Substitutions in a minibinder against a Phytophthora ricin B lectin domain

A leucine, the second of two in a row, sits in a loop among polar side chains on our target, a ricin B lectin domain-containing protein from Phytophthora. All structures here were modeled, and the effects on binding are computed estimates that nobody has tested at the bench.

Target sequence: MASKHDIVSIMNRHTGMVLEQNLLNNSIQAFDSDLDESAHQWFRVPIGGGYFVYKNVATGNVLEHWDLKEGSGNTVAMSDDVNGPKRQWFEAKLGDIFIGLRNRASRLYIDHYGSREIRTSGEGCNYVEHRYHEEF

Starting 94-residue minibinder: MEEDVKKLAKALDIPEKDAAILFNPPEINKEFNKHESDPEMKKKRKIIQKKLRKIYKKLKKKGIKIPVYKNDEEGNKAWKELMRKFIKKVEKKQ

Predicted structure:
Amino acid sequence: MASKHDIVSIMNRHTGMVLEQNLLNNSIQAFDSDLDESAHQWFRVPIGGGYFVYKNVATGNVLEHWDLKEGSGNTVAMSDDVNGPKRQWFEAKLGDIFIGLRNRASRLYIDHYGSREIRTSGEGCNYVEHRYHEEF
Amino acid sequence: MEEDVKKLAKALDIPEKDAAILFNPPEINKEFNKHESDPEMKKKRKIIQKKLRKIYKKLKKKGIKIPVYKNDEEGNKAWKELMRKFIKKVEKKQ
Repeated sequence: MASKHDIVSIMNRHTGMVLEQNLLNNSIQAFDSDLDESAHQWFRVPIGGGYFVYKNVATGNVLEHWDLKEGSGNTVAMSDDVNGPKRQWFEAKLGDIFIGLRNRASRLYIDHYGSREIRTSGEGCNYVEHRYHEEF
Repeated sequence: MEEDVKKLAKALDIPEKDAAILFNPPEINKEFNKHESDPEMKKKRKIIQKKLRKIYKKLKKKGIKIPVYKNDEEGNKAWKELMRKFIKKVEKKQ
């Protein structure tokens, strides 16, 4: 069932920036969108119950909330191991095309505002938007 | 810091310029962010990201467990200490 339509960029609706695998510090960072940059592209893999795994196209590493705490700089992609709730994300519908990404293990949402550093929070979710890549 | 860079380059069989990236990632990242609108800097950043992906694969094959670290000063210190330990490990096998 997987198709080319399962590759997405994950865009913040307020800033227009997308999630990027940044290997300069192994972090996930918000960065200016580049449709051709594979580090901005993620395989969106459904696992049931409204949960997904996001695997980076450039690295094969999966989006993870590593320390389960509220704060900044604790969203990473360092492992290709897709098992475990730290690497599973609920897509919470927030409106027309907007979603919040809530980590299964921590129950916290990712976001960013005014900083390229990705934060996790129990409040202020709702700023991540999928931009699906379509074959042209 | 130059000595550590040379030792790391030998240990990984990579150019010294690439090994230098491994010891100063936060500073290099700040420089790219400072010029983020410059197409040439964006191009350089992409090249460095691809080099780092290859280098990290080499480290994994050599059994180095790369810790999860924060994008801050504490995390950068932990990364540099990991690289120094790797250098010492390779030197002992010599």

Each step made substitutions in the binder and was compared with the reference, meaning the best design up to then.

Step 1. Leucine went in place of Tyr56, in helix 3. The starting binder had no reliable docking position, so the tyrosine had no assignable partners. Honestly, the prediction looked like a step backward. The mutant did not settle on the target either, leaving no contacts to explain why.

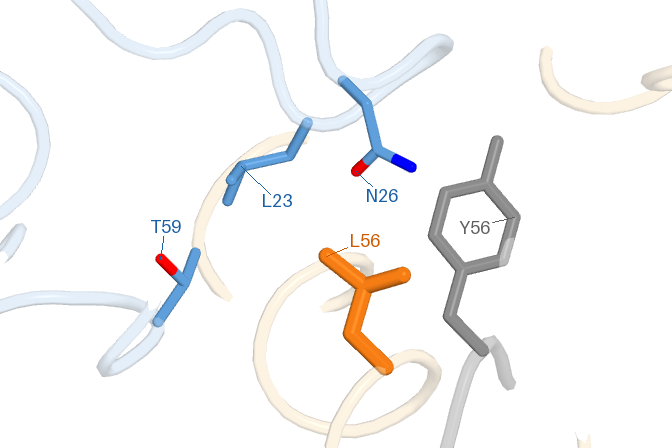
Leucine in place of Tyr56 near target Leu23, Asn26 and Thr59, with the old side chain gray, the new one orange and target residues blue. Here and below, any dashes link polar atoms that lie close in one sampled model; the text goes by what most predictions agree on, which may be fewer bonds.

Step 2. Alanine went in place of Pro67, a loop residue with no known contacts. The model suggested looser binding. Removing a proline can make a loop floppier, but with the placement still uncertain, that was only a guess.

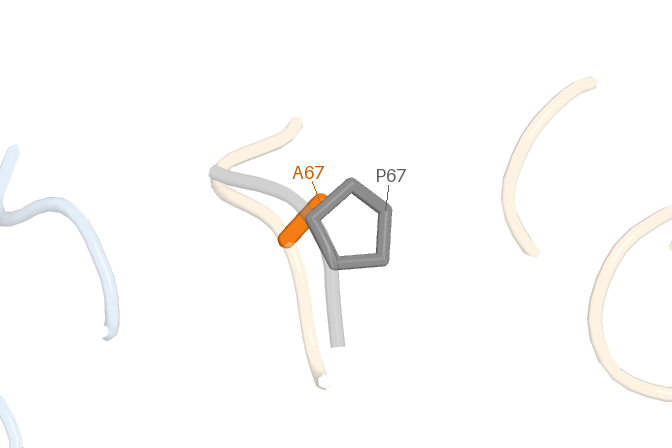
Alanine in place of Pro67, with no target residue close enough to draw.

Step 3. Lysine went in place of Gln49, in helix 3, again without established partners. Predicted binding worsened. The added positive charge brought no defined interface.

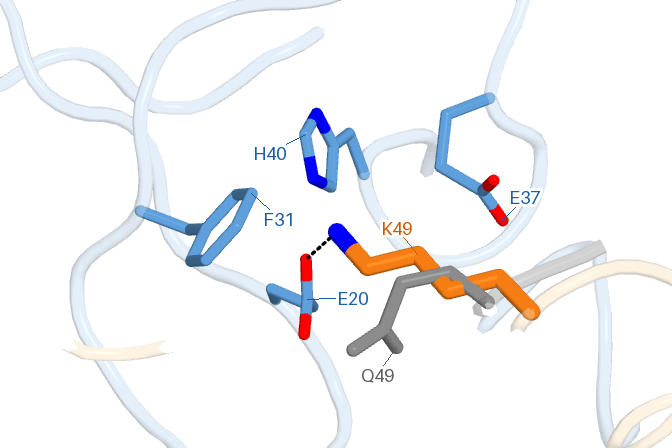
Lysine in place of Gln49, with target Glu20, Phe31 and Glu37.

Step 4. Leucine went in place of Arg45 in helix 3, and methionine in place of the loop residue Asn71, neither having assignable contacts. Under this variant, interaction was predicted to be disfavored. Docking remained unresolved, and the starting design stayed the reference.

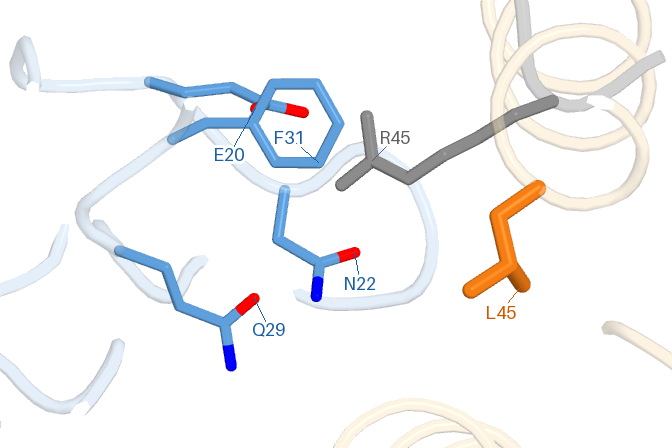
Leucine in place of Arg45, with target Glu20, Asn22, Gln29 and Phe31.

Step 5. Alanine went in place of Pro25 in helix 2, and serine in place of Arg53 in helix 3, both still without known partners. The result: predicted binding improved greatly, and this became the reference. The binder now docked convincingly, with Ala25 against the target's Leu24 and Ser53 hydrogen bonded to the backbone of the target's Ala58. Losing the bulky arginine or the rigid proline may have allowed a closer approach, though their effects could not be separated.

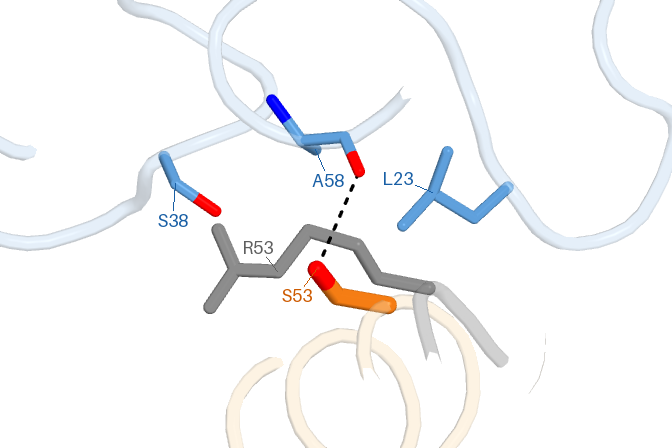
Serine in place of Arg53, with target Leu23, Ser38 and Ala58.

Step 6. Glutamate went in place of Gln49, and isoleucine in place of Leu52, both in helix 3. The glutamine had touched the target's Leu23 and hydrogen bonded to its backbone, while the leucine lay against target Leu23 and Leu24. This variant was predicted to be a far weaker binder. It no longer docked reliably. Glutamate lacks glutamine's hydrogen bond donor and adds charge to an acidic neighborhood, and isoleucine has a different shape, so either could have been responsible.

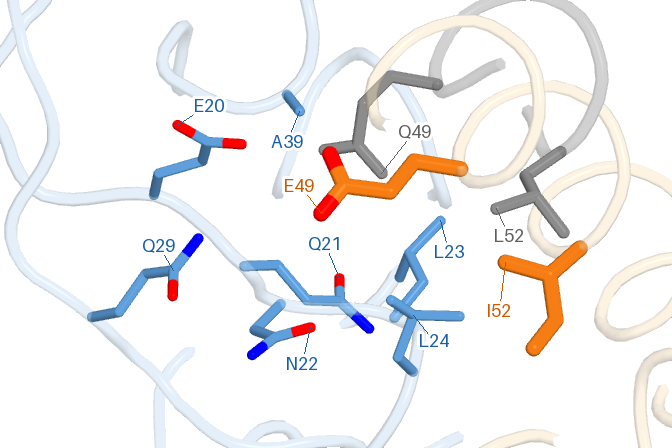
Glutamate in place of Gln49 and isoleucine in place of Leu52, with target Glu20, Asn22, Leu23 and Leu24.

Step 7. Tyrosine went in place of Ala25, which touched the target's Leu24, and asparagine in place of Lys42, which formed a salt bridge from helix 3 to the target's Asp32. Frankly, this looked like a big step backward in the model. The defined binding mode vanished, perhaps from crowding by the ring, loss of the charge pair, or both.

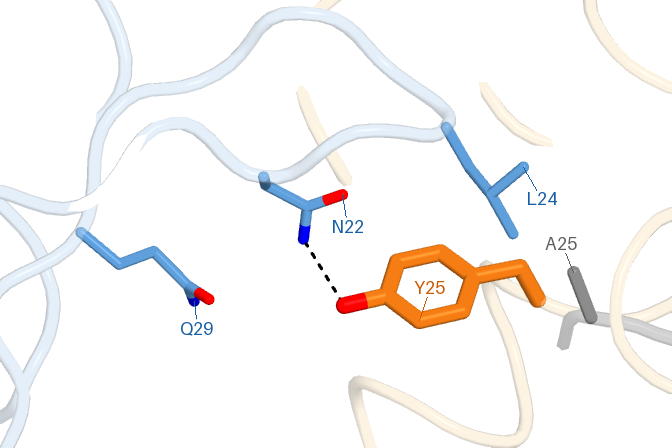
Tyrosine in place of Ala25, with target Asn22, Leu24 and Gln29.

Step 8. Phenylalanine went in place of Arg45, and alanine in place of Ser53. On the target, the arginine had salt bridged to Glu20, hydrogen bonded to Asn22 and leaned on Phe31, while the serine held the Ala58 backbone. The modeled complex suggested little change in binding, so the reference stayed. Phe45 lay against target Asn22, Leu24, Gln29 and Phe31, whereas Ala53 only grazed the surface. The ring's packing, along with new contacts to the target's Arg116, may have offset the lost polar bonds.

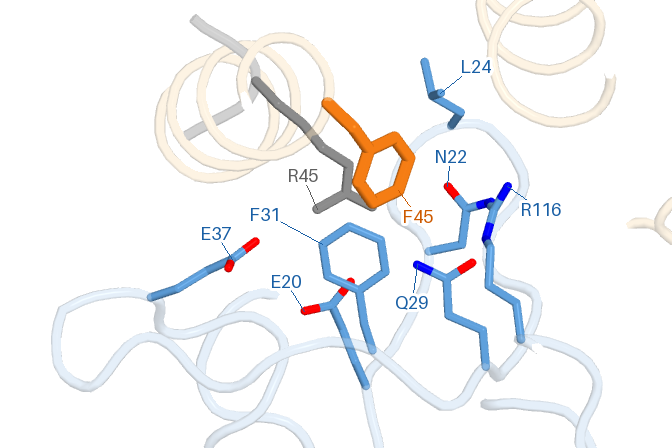
Phenylalanine in place of Arg45, with target Glu20, Asn22, Leu24, Gln29 and Phe31.

Step 9. Leucine went in place of Asn29 in helix 2, and arginine in place of Ser53. The asparagine had hydrogen bonded to the target's Asn22 and touched its Leu24, and the serine had bonded to its Ala58 backbone. Computed binding worsened sharply. No dependable docking remained. That fitted the idea that position 53 had little room for arginine, although losing Asn29's hydrogen bond could also explain it.

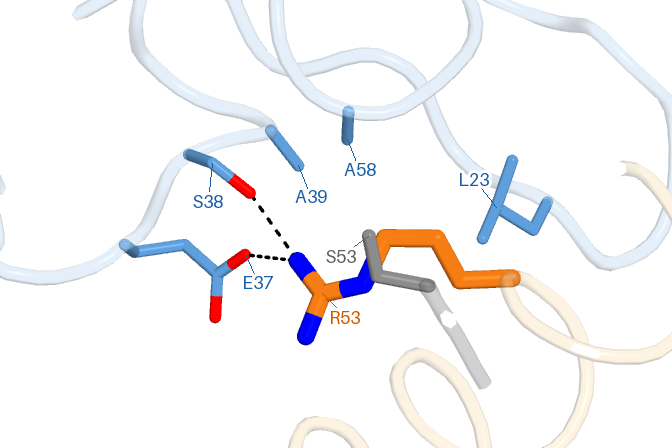
Arginine in place of Ser53, with target Leu23, Glu37, Ser38 and Ala58.

Step 10. Tyrosine went in place of Arg45, which engaged target Glu20, Asn22 and Phe31, and histidine in place of Lys70, a loop residue that brushed target Asn25 and Gly73. Interaction was predicted to be favored, making this the new reference. The binder shifted: Tyr45 hydrogen bonded to target Glu20, Asn22 and Gln29 while packing against Leu24 and Phe31, and His70 met the target's Trp66. Tyrosine plausibly combined phenylalanine's packing with some of arginine's polar bonding, but histidine may have shared in the gain.

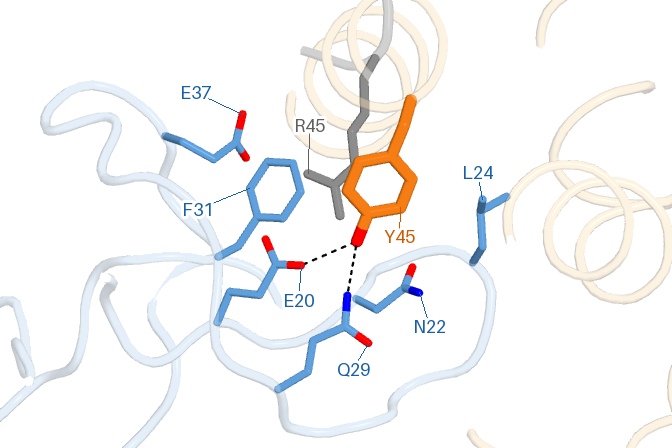
Tyrosine in place of Arg45, with target Glu20, Asn22, Leu24, Gln29 and Phe31.

Step 11. Phenylalanine went in place of Lys46, which reached from helix 3 to the target's Phe31, and lysine in place of Leu52, which covered the target's leucine pair. The verdict: predicted binding deteriorated badly. The model could no longer place the binder with confidence. A charge against Leu23 and Leu24 seemed the likelier cause, though the new ring was not tested alone.

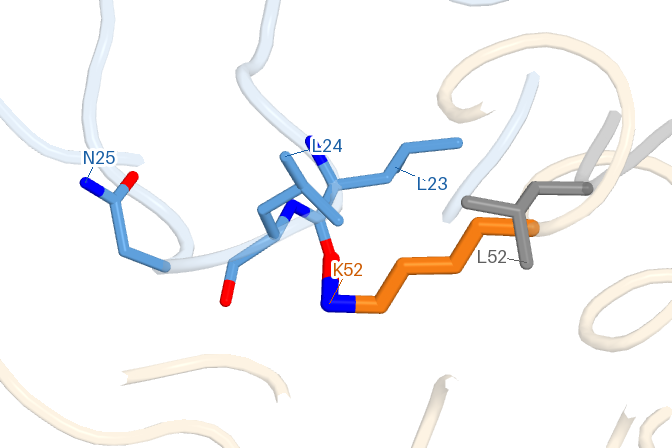
Lysine in place of Leu52, with target Leu23, Leu24 and Asn25.

Step 12. Alanine went in place of Tyr56, which rested on the target's Leu23 and Thr59. This variant was computed to be much weaker than the reference. Ala56 scarcely reached the target's Ala58, and a new salt bridge from binder Lys46 to target Asp34 did not compensate. Since this was a lone substitution, the tyrosine's broad packing surface probably mattered a lot.

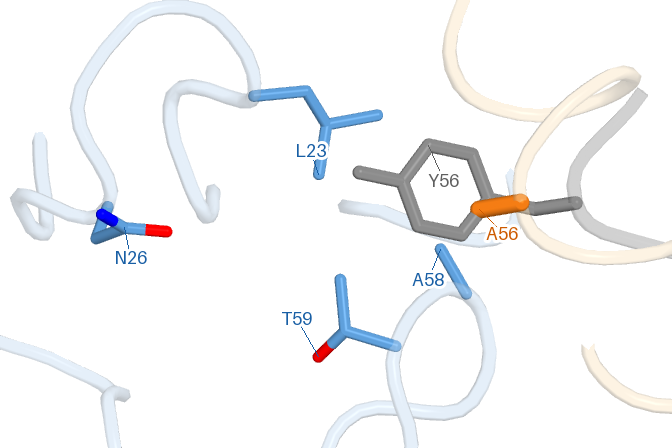
Alanine in place of Tyr56, with target Leu23, Ala58 and Thr59.

Step 13. Phenylalanine went in place of Gln49, which by now hydrogen bonded to the target's Asn22 and Leu23 backbone, and leucine in place of Tyr56, which covered target Leu23 and Thr59. Honestly, the modeled mutant looked far worse. Its docking became uncertain. Phenylalanine could not replace the amide's bonds, and leucine may have been a poor stand-in for the flat ring.

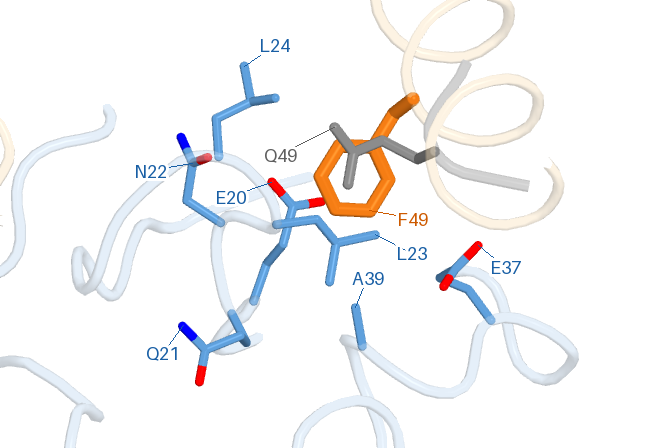
Phenylalanine in place of Gln49, with target Glu20, Asn22, Leu23 and Glu37.

Step 14. Glycine went in place of Ala25, which sat against the target's Leu24. The modeled complex suggested tighter binding, and this became the reference. Gly25 hardly touched Leu24, but the binder's loop gained contacts: Val68 met target Asn61, while Tyr69 met target Asn26 and hydrogen bonded to the Asn25 backbone. Removing the methyl may have let the binder settle differently, since the local contact did not explain the gain.

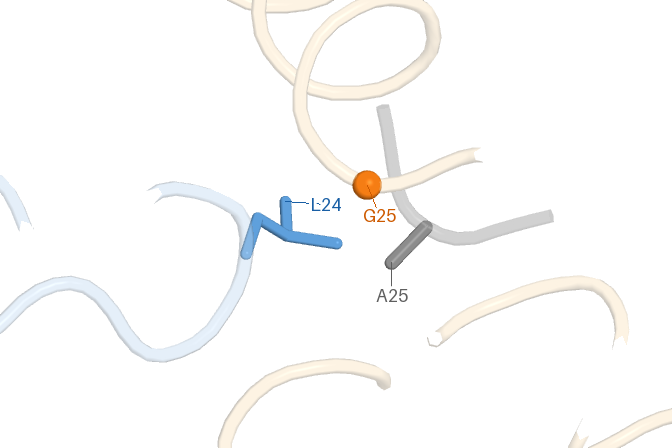
Glycine in place of Ala25, beside target Leu24.

Step 15. Methionine went in place of Leu52, which touched both target leucines, and alanine in place of Tyr69, which engaged target Asn25 and Asn26. Predicted binding held about level, and the reference was kept. Met52 retained contact with target Leu23, and Ala69 used its backbone to hydrogen bond to target Asn26. Apparently a flexible hydrophobe was tolerated at 52 and the ring at 69 was dispensable, at least in combination.

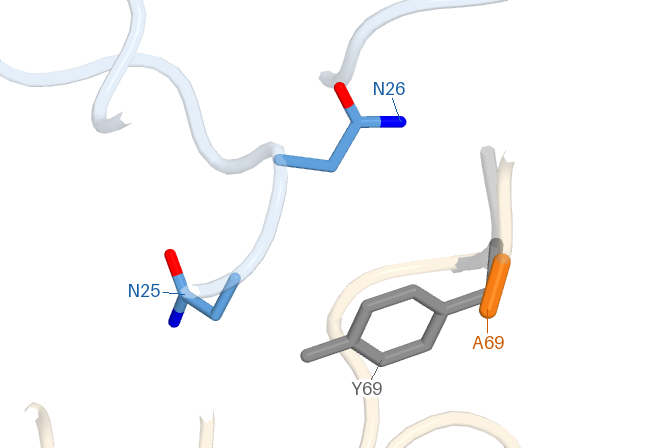
Alanine in place of Tyr69, with target Asn25 and Asn26.

Step 16. Arginine went in place of Lys46, which lay on the target's Phe31, and phenylalanine in place of Lys65, a loop residue hydrogen bonded to the target's Asn61. Interaction was predicted to be disfavored. Arg46 only skimmed the target, Phe65 packed against target Asn61 and Ser79, and binder Tyr69 lost some of its hold. Those losses may have outweighed new salt bridges to target Arg116 and Glu37.

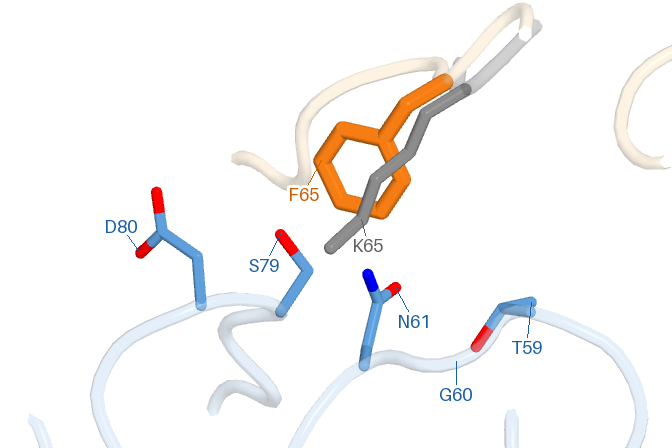
Phenylalanine in place of Lys65, with target Asn61, Ser79 and Asp80.

The best design overall came from step 14 and carried Gly25, Tyr45, Ser53 and His70. It was predicted to bind far better than the start, with a confidently modeled interface.

Final sequence: MEEDVKKLAKALDIPEKDAAILFNGPEINKEFNKHESDPEMKKKYKIIQKKLSKIYKKLKKKGIKIPVYHNDEEGNKAWKELMRKFIKKVEKKQ

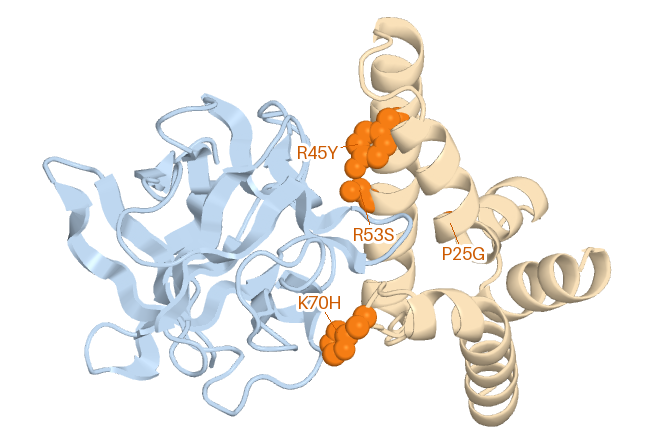
The final complex, with the target pale blue, the binder pale orange and side chains that differ from the start as orange spheres.

For this target, the predictions favored hydrophobic cover for its Leu23 and Leu24, supplied by binder Ile28, Phe32, Ile48, Leu52 and Tyr56, with the ring at 56 the best supported by a single substitution. Around that core they favored side chains that both packed and hydrogen bonded: Tyr45 toward target Glu20, Asn22, Gln29 and Phe31, and the amides Asn29 and Gln49 toward target Asn22. At the edges, binder Lys42 and Lys50 paired with target Asp32 and Asp34, Lys65 bonded to target Asn61, and His70 met target Glu64 and Trp66.

The models also favored small residues at binder positions 25 and 53, ending with glycine and a serine that bonded to target Glu37. They argued against shrinking Tyr56 and, on the less certain evidence of paired substitutions, against bulk at 25 or 53, charge at 52, and giving up the amide at 49.